Editing a minibinder against a 3-hydroxyacyl-CoA dehydrogenase domain

The target is a bacterial 3-hydroxyacyl-CoA dehydrogenase C-terminal domain protein.

Target sequence: MATPEDVDRIFQDVFRSPAGPFRMMDQVGLDVVLDVEEHYAQVRDGIPEGPRMLLREYLARGDFGVKSGRGFYADYDGVP

Starting binder: MSPKEILKQLKEILKKAGVKNKKEAIKIVEDGIEAVEEMEKKGESEEKKWAIVPLVPLHLYLLFA

Folding the sequences together gives this model.
């Protein structure tokens, strides 16, 4: 089973991006990502609940991404 | 490369791939492209449009899990 790190590496290689999707979500903020996802799911039919449930779980723990020092990754420097 | 361009390229990659649930995977990407297009029409911020880019792979990740 692939990990977030594996997915990010593939994405960076394919798109020559400085960050993969899981790093991007941490940079944006998981609260912002969830807000976008909730609107997306609200205006469309058949959107699976998995992504929203996962994002809400991270936020409930205080894992907001880079701004909190922890998101999908936990290696962000400079956070108390 | 723009958010929409990335998603269109991802769609083409999935069409060629031998993946399970190919039709569902392609629908996920198409829905993401439509979301970006709607945001462009509404004049939404670049931040919101760029948030769709990682959401699509997140959806695919959970589909294939």
């Amino acid at each position: 089973m692939a990990t977030p790190e594996d997915v990010d590496r593939i994405f960076q290689d394919v798109f020559r991006s400085p960050a993969g999707p899981f790093r991007m979500m941490d940079q944006v903020g998981l609260d912002v990502v969830l807000d976008v996802e909730e609107h997306y799911a609200q205006v469309r039919d058949g959107i699976p609940e998995g992504p929203r449930m996962l994002l809400r779980e991270y936020l409930a723990r205080g894992d907001f991404g880079v701004k909190s020092g922890r998101g999908f990754y936990a290696d962000y420097d400079g956070v108390p | 490369m723009s958010p929409k361009e990335i998603l269109k390229q991802l769609k083409e990659i999935l069409k060629k791939a031998g993946v399970k649930n190919k039709k569902e995977a392609i629908k996920i990407v198409e829905d993401g492209i439509e979301a970006v297009e709607e945001m462009e029409k509404k004049g939404e911020s670049e931040e919101k449009k760029w948030a769709i880019v990682p959401l699509v792979p997140l959806h695919l990740y959970l589909l294939f899990a």

All structures and binding effects here are computed predictions, not experimental measurements.

With Lys27Arg, Leu55Ile and Leu58Arg, the binder is predicted to bind less readily than the starting design, which remains the parent, the best design so far. Arg58 gains a salt bridge to target Glu37 but loses target Phe22, putting a charge among greasy side chains. Arg27 sits near the like-charged target Arg44, while Ile55 keeps leucine's partners. Either arginine could be the problem.

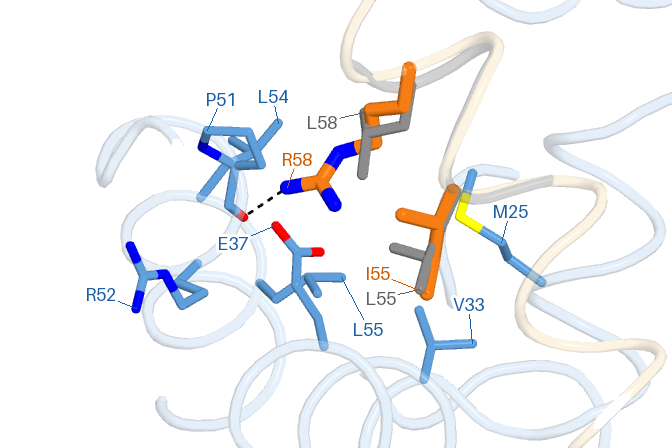
Leu58Arg and Leu55Ile near target Met25, Glu37 and Pro51, with old side chains gray, new ones orange and target residues blue. In every panel, a dashed line is a polar contact in that particular model; the text goes by what most predictions agree on, which may be fewer bonds.

The candidate with Pro54Leu is a stronger predicted hit and becomes the parent. Both residues rest against target Pro21, Met24 and Met25. Leucine may fill this hydrophobic patch better, and it restores a backbone NH to the binder's third helix.

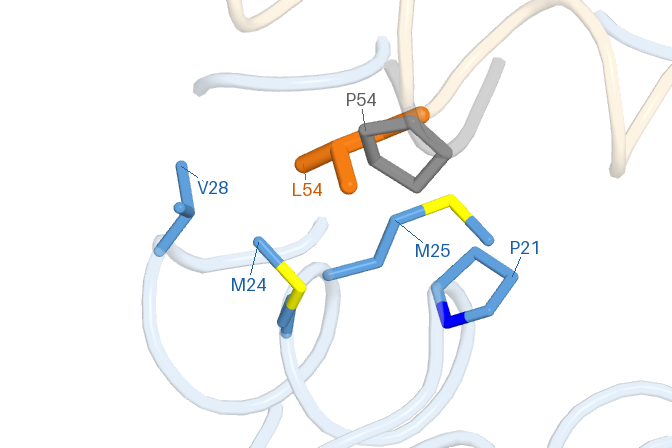
Pro54Leu beside target Pro21, Met24 and Met25.

It would seem that Glu34Pro leaves predicted affinity far lower, so it is dropped. A salt bridge to target Arg44 dwindles to a grazing contact, and proline probably strains the binder's second helix.

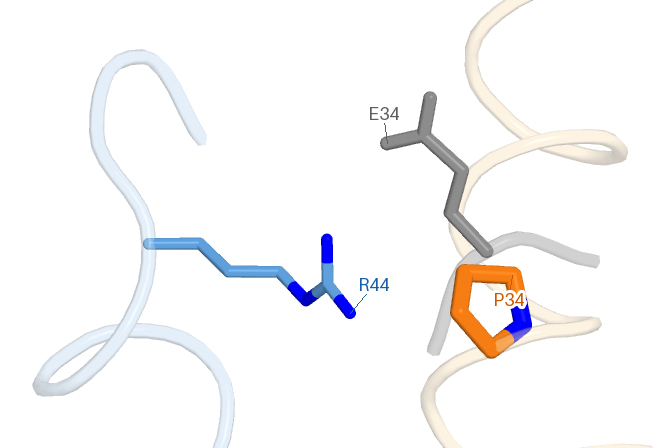
Glu34Pro beside target Arg44.

In modelled binding, Tyr61Phe with Ala65Asn makes the binder superior to the parent, and both carry forward. Phe61 sheds a hydroxyl but still lies against target Thr3, Pro4 and Phe22. Where Ala65 had no lasting contact, Asn65 meets target Met1 and hydrogen bonds to the backbone of target Ala2. Either edit could supply the gain.

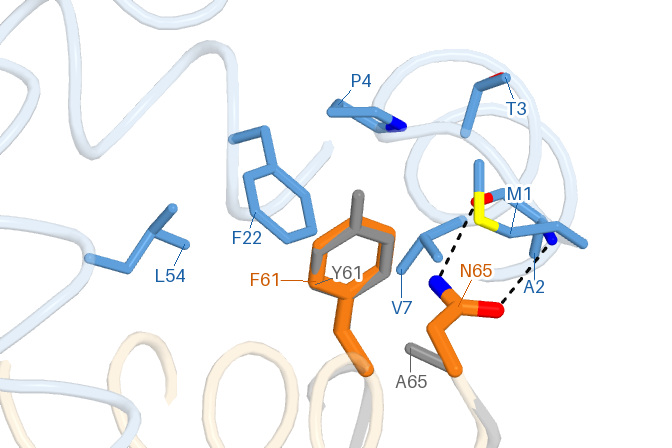
Tyr61Phe and Ala65Asn near target Met1, Ala2, Pro4 and Phe22.

Incorporating Asp31Asn and Trp50Met is expected to leave affinity about the same, and the parent stays. Asn31 trades a salt bridge with target Arg44 for light contacts, and neither residue at binder position 50 steadily engages the target. That particular bridge appears dispensable.

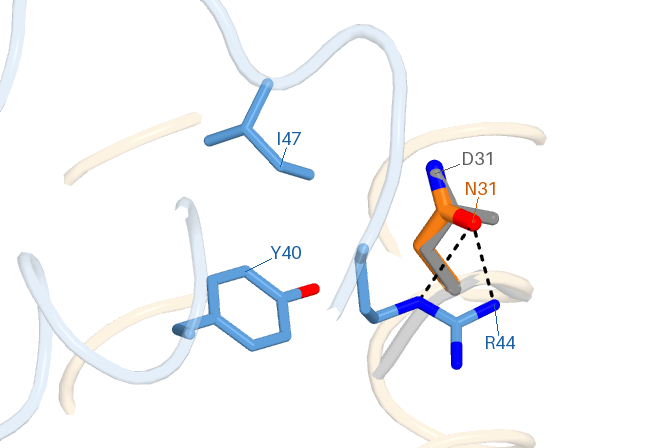
Asp31Asn near target Tyr40, Arg44 and Ile47.

Given Ala35Gln, the model expects essentially unaltered binding, so alanine stays. Glutamine keeps the contact with target Tyr40 and adds packing and a hydrogen bond to target Arg44. The cost of ordering a flexible side chain may cancel the benefit.

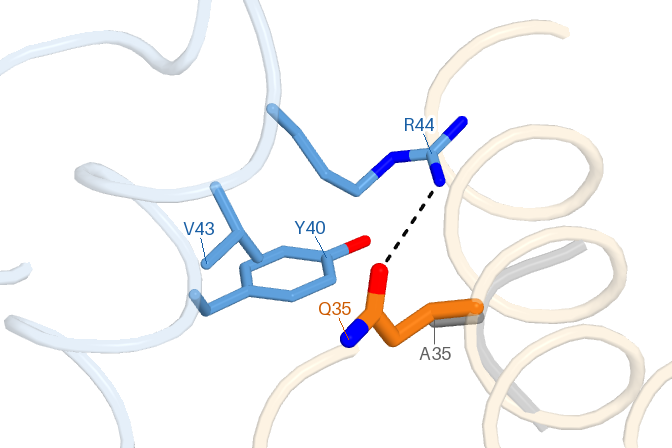
Ala35Gln near target Tyr40, Val43 and Arg44.

With Ile6Phe, Asp31Asn and Asn65Phe, the binder is predicted to bind far less readily, and the edits are discarded. Phe6 meets target Phe11 and Phe15 just as isoleucine did, while Phe65 loses target Met1 and the hydrogen bond to target Ala2. Since Asp31Asn was tolerated earlier, suspicion falls on those losses or the added bulk of Phe6.

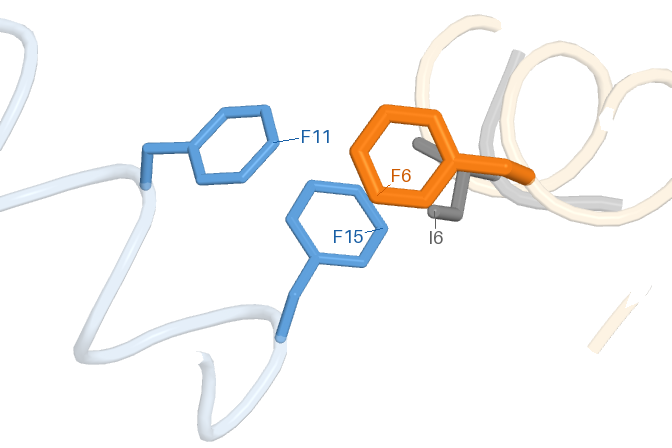
Ile6Phe beside target Phe11 and Phe15.

The candidate with Leu10Ile, Asp31Asn and Pro57Val is a stronger predicted hit and takes over as parent. Ile10 settles against target Phe15, which leucine only brushed, and Asn31 again gives up its salt bridge. Val57 keeps the contact with target Pro21, while binder Phe61 picks up target Val7. Removing another proline from the third helix plausibly helps, though that edit is not tested alone.

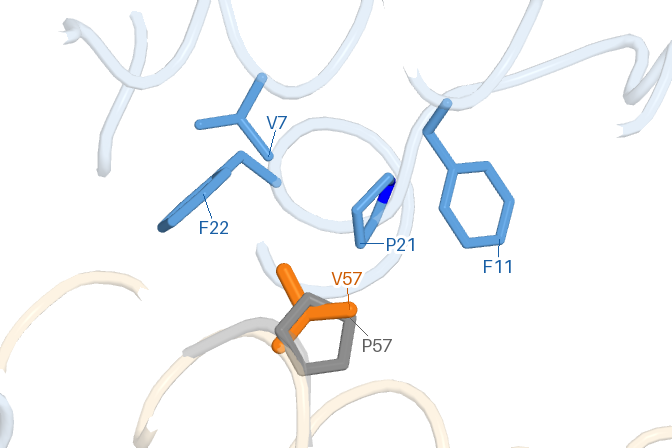
Pro57Val among target Val7, Phe11, Pro21 and Phe22.

Leu55His with Asn65Leu appears to leave computed affinity far lower, and neither is kept. His55 hydrogen bonds to target Glu37 but lets go of target Val36, and Leu65 cannot make asparagine's bond to target Ala2. Binder Glu34 and Glu38 also lose their salt bridges to target Arg44, so the new bond seems a poor trade.

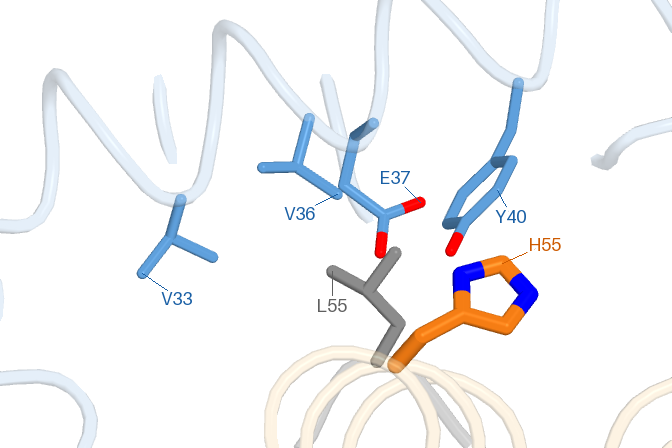
Leu55His near target Val36, Glu37 and Tyr40.

For predicted binding, Ile13Phe with His59Tyr makes the binder inferior to the parent, which stands. Phe13 engages target Val14 and Phe15, where isoleucine hardly reached. Tyr59 keeps the hydrogen bond to target Glu37 and spreads onto target Tyr40, Ile47 and Pro48. These richer contacts do not explain the decline.

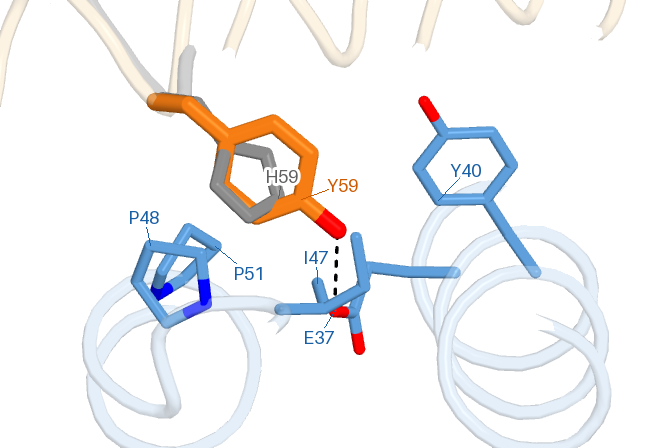
His59Tyr among target Glu37, Tyr40, Ile47 and Pro51.

Incorporating Glu34Asp, Leu54Ile and Val57Phe is predicted to reduce affinity, so the parent is retained. Asp34 preserves the bridge to target Arg44, but Ile54 loses target Pro21. Phe57 adds target Phe11 while binder Phe61 slips off target Val7. Isoleucine's different branching or crowding by the new ring could be responsible.

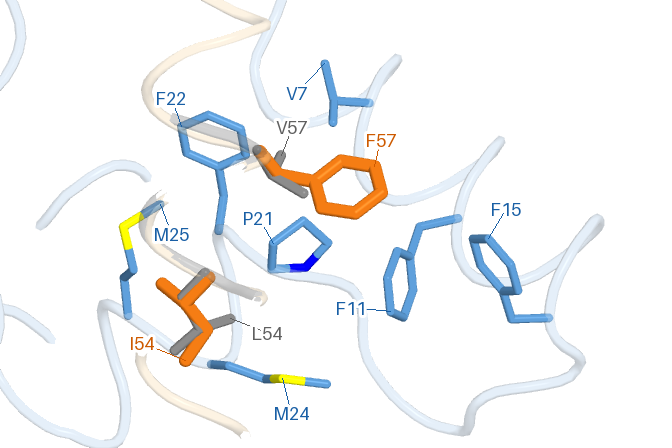
Leu54Ile and Val57Phe near target Phe11, Pro21, Met24 and Met25.

Given Ile10Leu, Asn31Gly and Phe61Tyr, the model expects greatly diminished binding, and none is adopted. Leu10 eases away from target Phe15, while Tyr61 keeps the same neighbors. The backbone of binder Gly32 loses a hydrogen bond to target Tyr40, perhaps because consecutive glycines loosen the second helix.

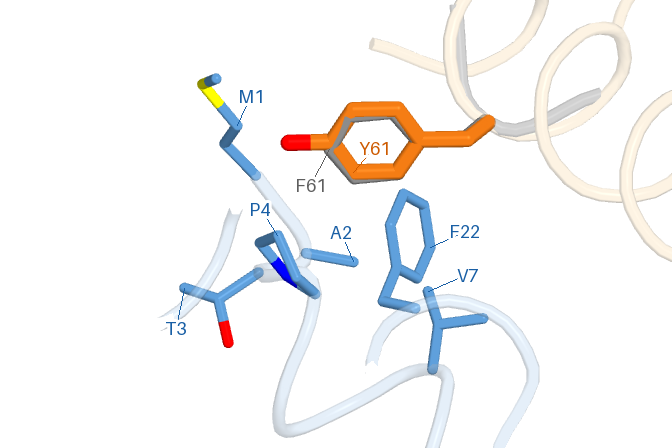
Phe61Tyr near target Thr3, Pro4, Val7 and Phe22.

With His59Val, the binder is predicted to bind far less readily, so histidine stays. Valine touches target Pro48 and Pro51 but cannot hydrogen bond to target Glu37, and the bond from binder Gly32 to target Tyr40 goes too. Tyrosine kept the Glu37 bond in a candidate that also fell behind, so histidine's shape may matter alongside its polarity.

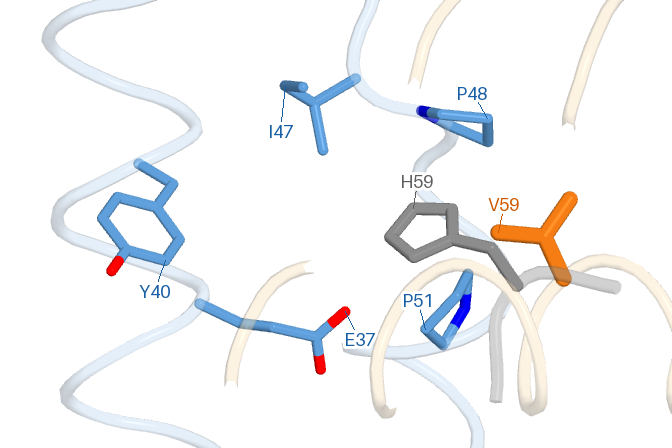
His59Val near target Glu37, Pro48 and Pro51.

It would seem that Gln9Asn with Phe61Ile leaves modelled affinity much lower, and the pair is dropped. Asn9 still reaches target Phe15. Ile61 holds target Val7 and Phe22 but loses target Thr3 and Pro4, suggesting that it takes a ring to span this site.

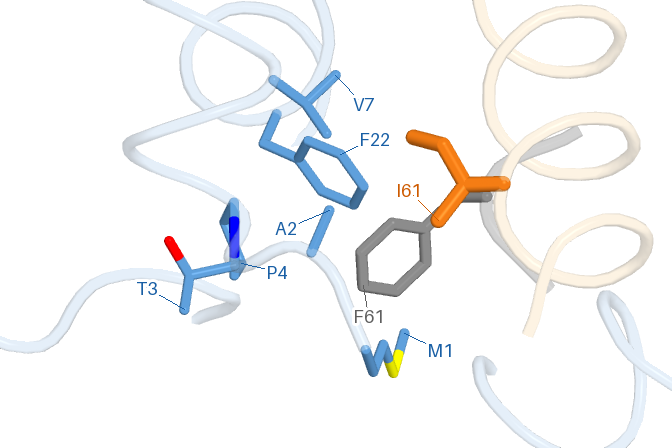
Phe61Ile near target Thr3, Pro4, Val7 and Phe22.

In computed binding, Glu34Arg with Ala35Val makes the binder far inferior to the parent, and both are set aside. Val35 sits more snugly than alanine against target Tyr40 and Arg44, but Arg34 forfeits the salt bridge and finds no steady partner. Repulsion from target Arg44 is a likely cause, and binder Gly32, Ile52 and Leu55 also lose their hold on target Tyr40.

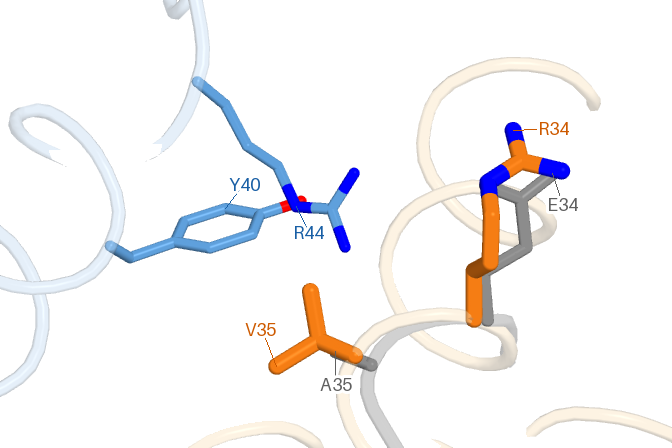
Ala35Val and Glu34Arg beside target Tyr40 and Arg44.

Incorporating Ile6Leu, Leu54Tyr and Phe61Ile is expected to cut affinity sharply, leaving the parent in place. Leu6 and Tyr54 keep their predecessors' partners, whereas Ile61 retains only target Val7. This again points toward the missing ring, although the bulk of Tyr54 may contribute.

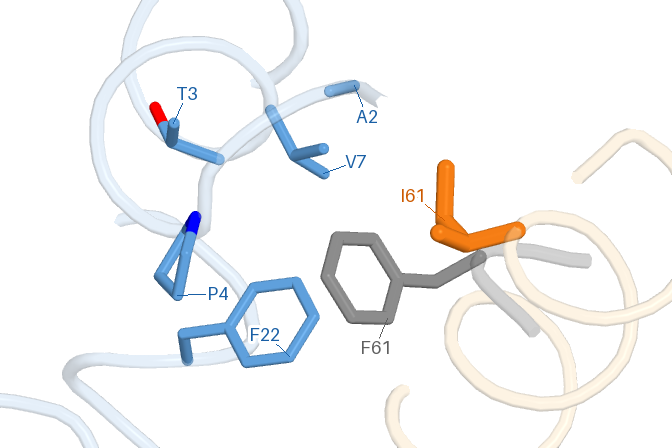
Phe61Ile with target Pro4, Val7 and Phe22.

Given Ile10Leu, the model expects binding to be about unchanged, and isoleucine stays. Leucine only skims target Phe15, so isoleucine's closer fit seems to matter little. The earlier gain and loss involving binder position 10 therefore probably came from the accompanying edits.

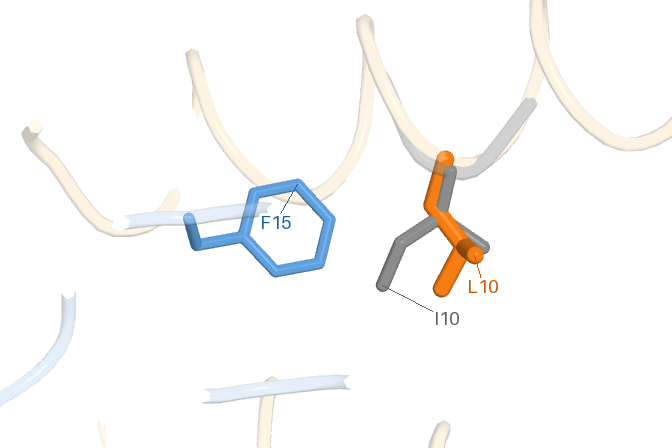
Ile10Leu beside target Phe15.

With Glu38Lys, the binder is predicted to bind far less readily, so glutamate is kept. The salt bridge to target Arg44 disappears, lysine makes no lasting contact, and binder Gly32 loses its bond to target Tyr40. Reversing the charge likely turns attraction into repulsion.

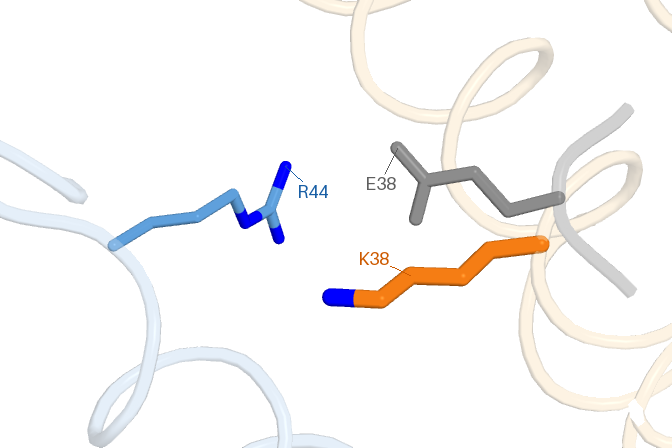
Glu38Lys beside target Arg44.

Together, Leu55His, Leu58Val and Phe61Tyr appear to leave predicted affinity far lower, and the parent stands. His55 bonds to target Glu37 while binder His59 loses that bond, as though the histidines compete. The shorter Val58 no longer reaches the target's Phe22 and Leu55, and Tyr61 loses target Val7. Any of these could contribute.

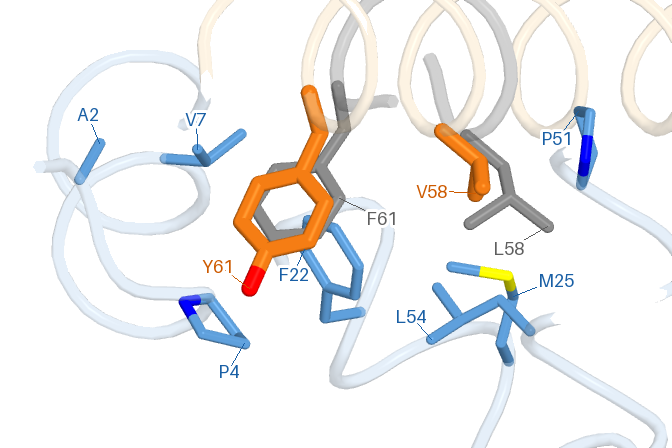
Phe61Tyr and Leu58Val near target Val7, Phe22, Met25 and Pro51.

The best design overall carries Leu10Ile, Asp31Asn, Pro54Leu, Pro57Val, Tyr61Phe and Ala65Asn. It is predicted to bind far better than the starting design, with a confidently modelled interface.

Final binder: MSPKEILKQIKEILKKAGVKNKKEAIKIVENGIEAVEEMEKKGESEEKKWAIVLLVVLHLFLLFN

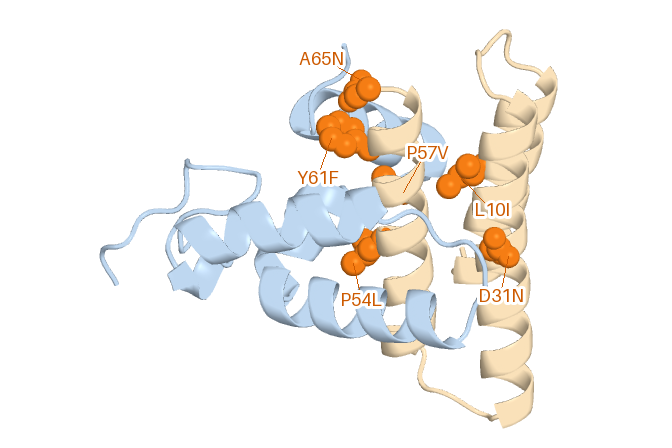
The final complex, with the target pale blue, the binder pale orange and side chains that differ from the start as orange spheres.

The predictions favor a binder whose third helix lays hydrophobic side chains along the target. Binder Leu54 covers target Pro21, Met24 and Met25, and is the one improvement shown in isolation. Binder Val57 meets target Pro21, Leu58 reaches target Phe22 and Met25, and Phe61 spans target Thr3 and Pro4 to Phe22, though support for these comes from grouped edits. Target Phe11 and Phe15 take mostly nonpolar partners from the first helix, with leucine or isoleucine equally acceptable at binder position 10.

Around that core, the predictions favor specific polar partners: binder His59 for target Glu37, acidic side chains at binder positions 34 and 38 for target Arg44, and probably binder Asn65 for the backbone of target Ala2. They disfavor positive charges facing target Arg44, proline at binder positions 34 and 54, and valine at 59. Less certainly, they argue against histidine at binder position 55, a charged or shorter residue at 58, isoleucine at 61 and glycine at 31. Extra contacts alone do not guarantee better predicted binding.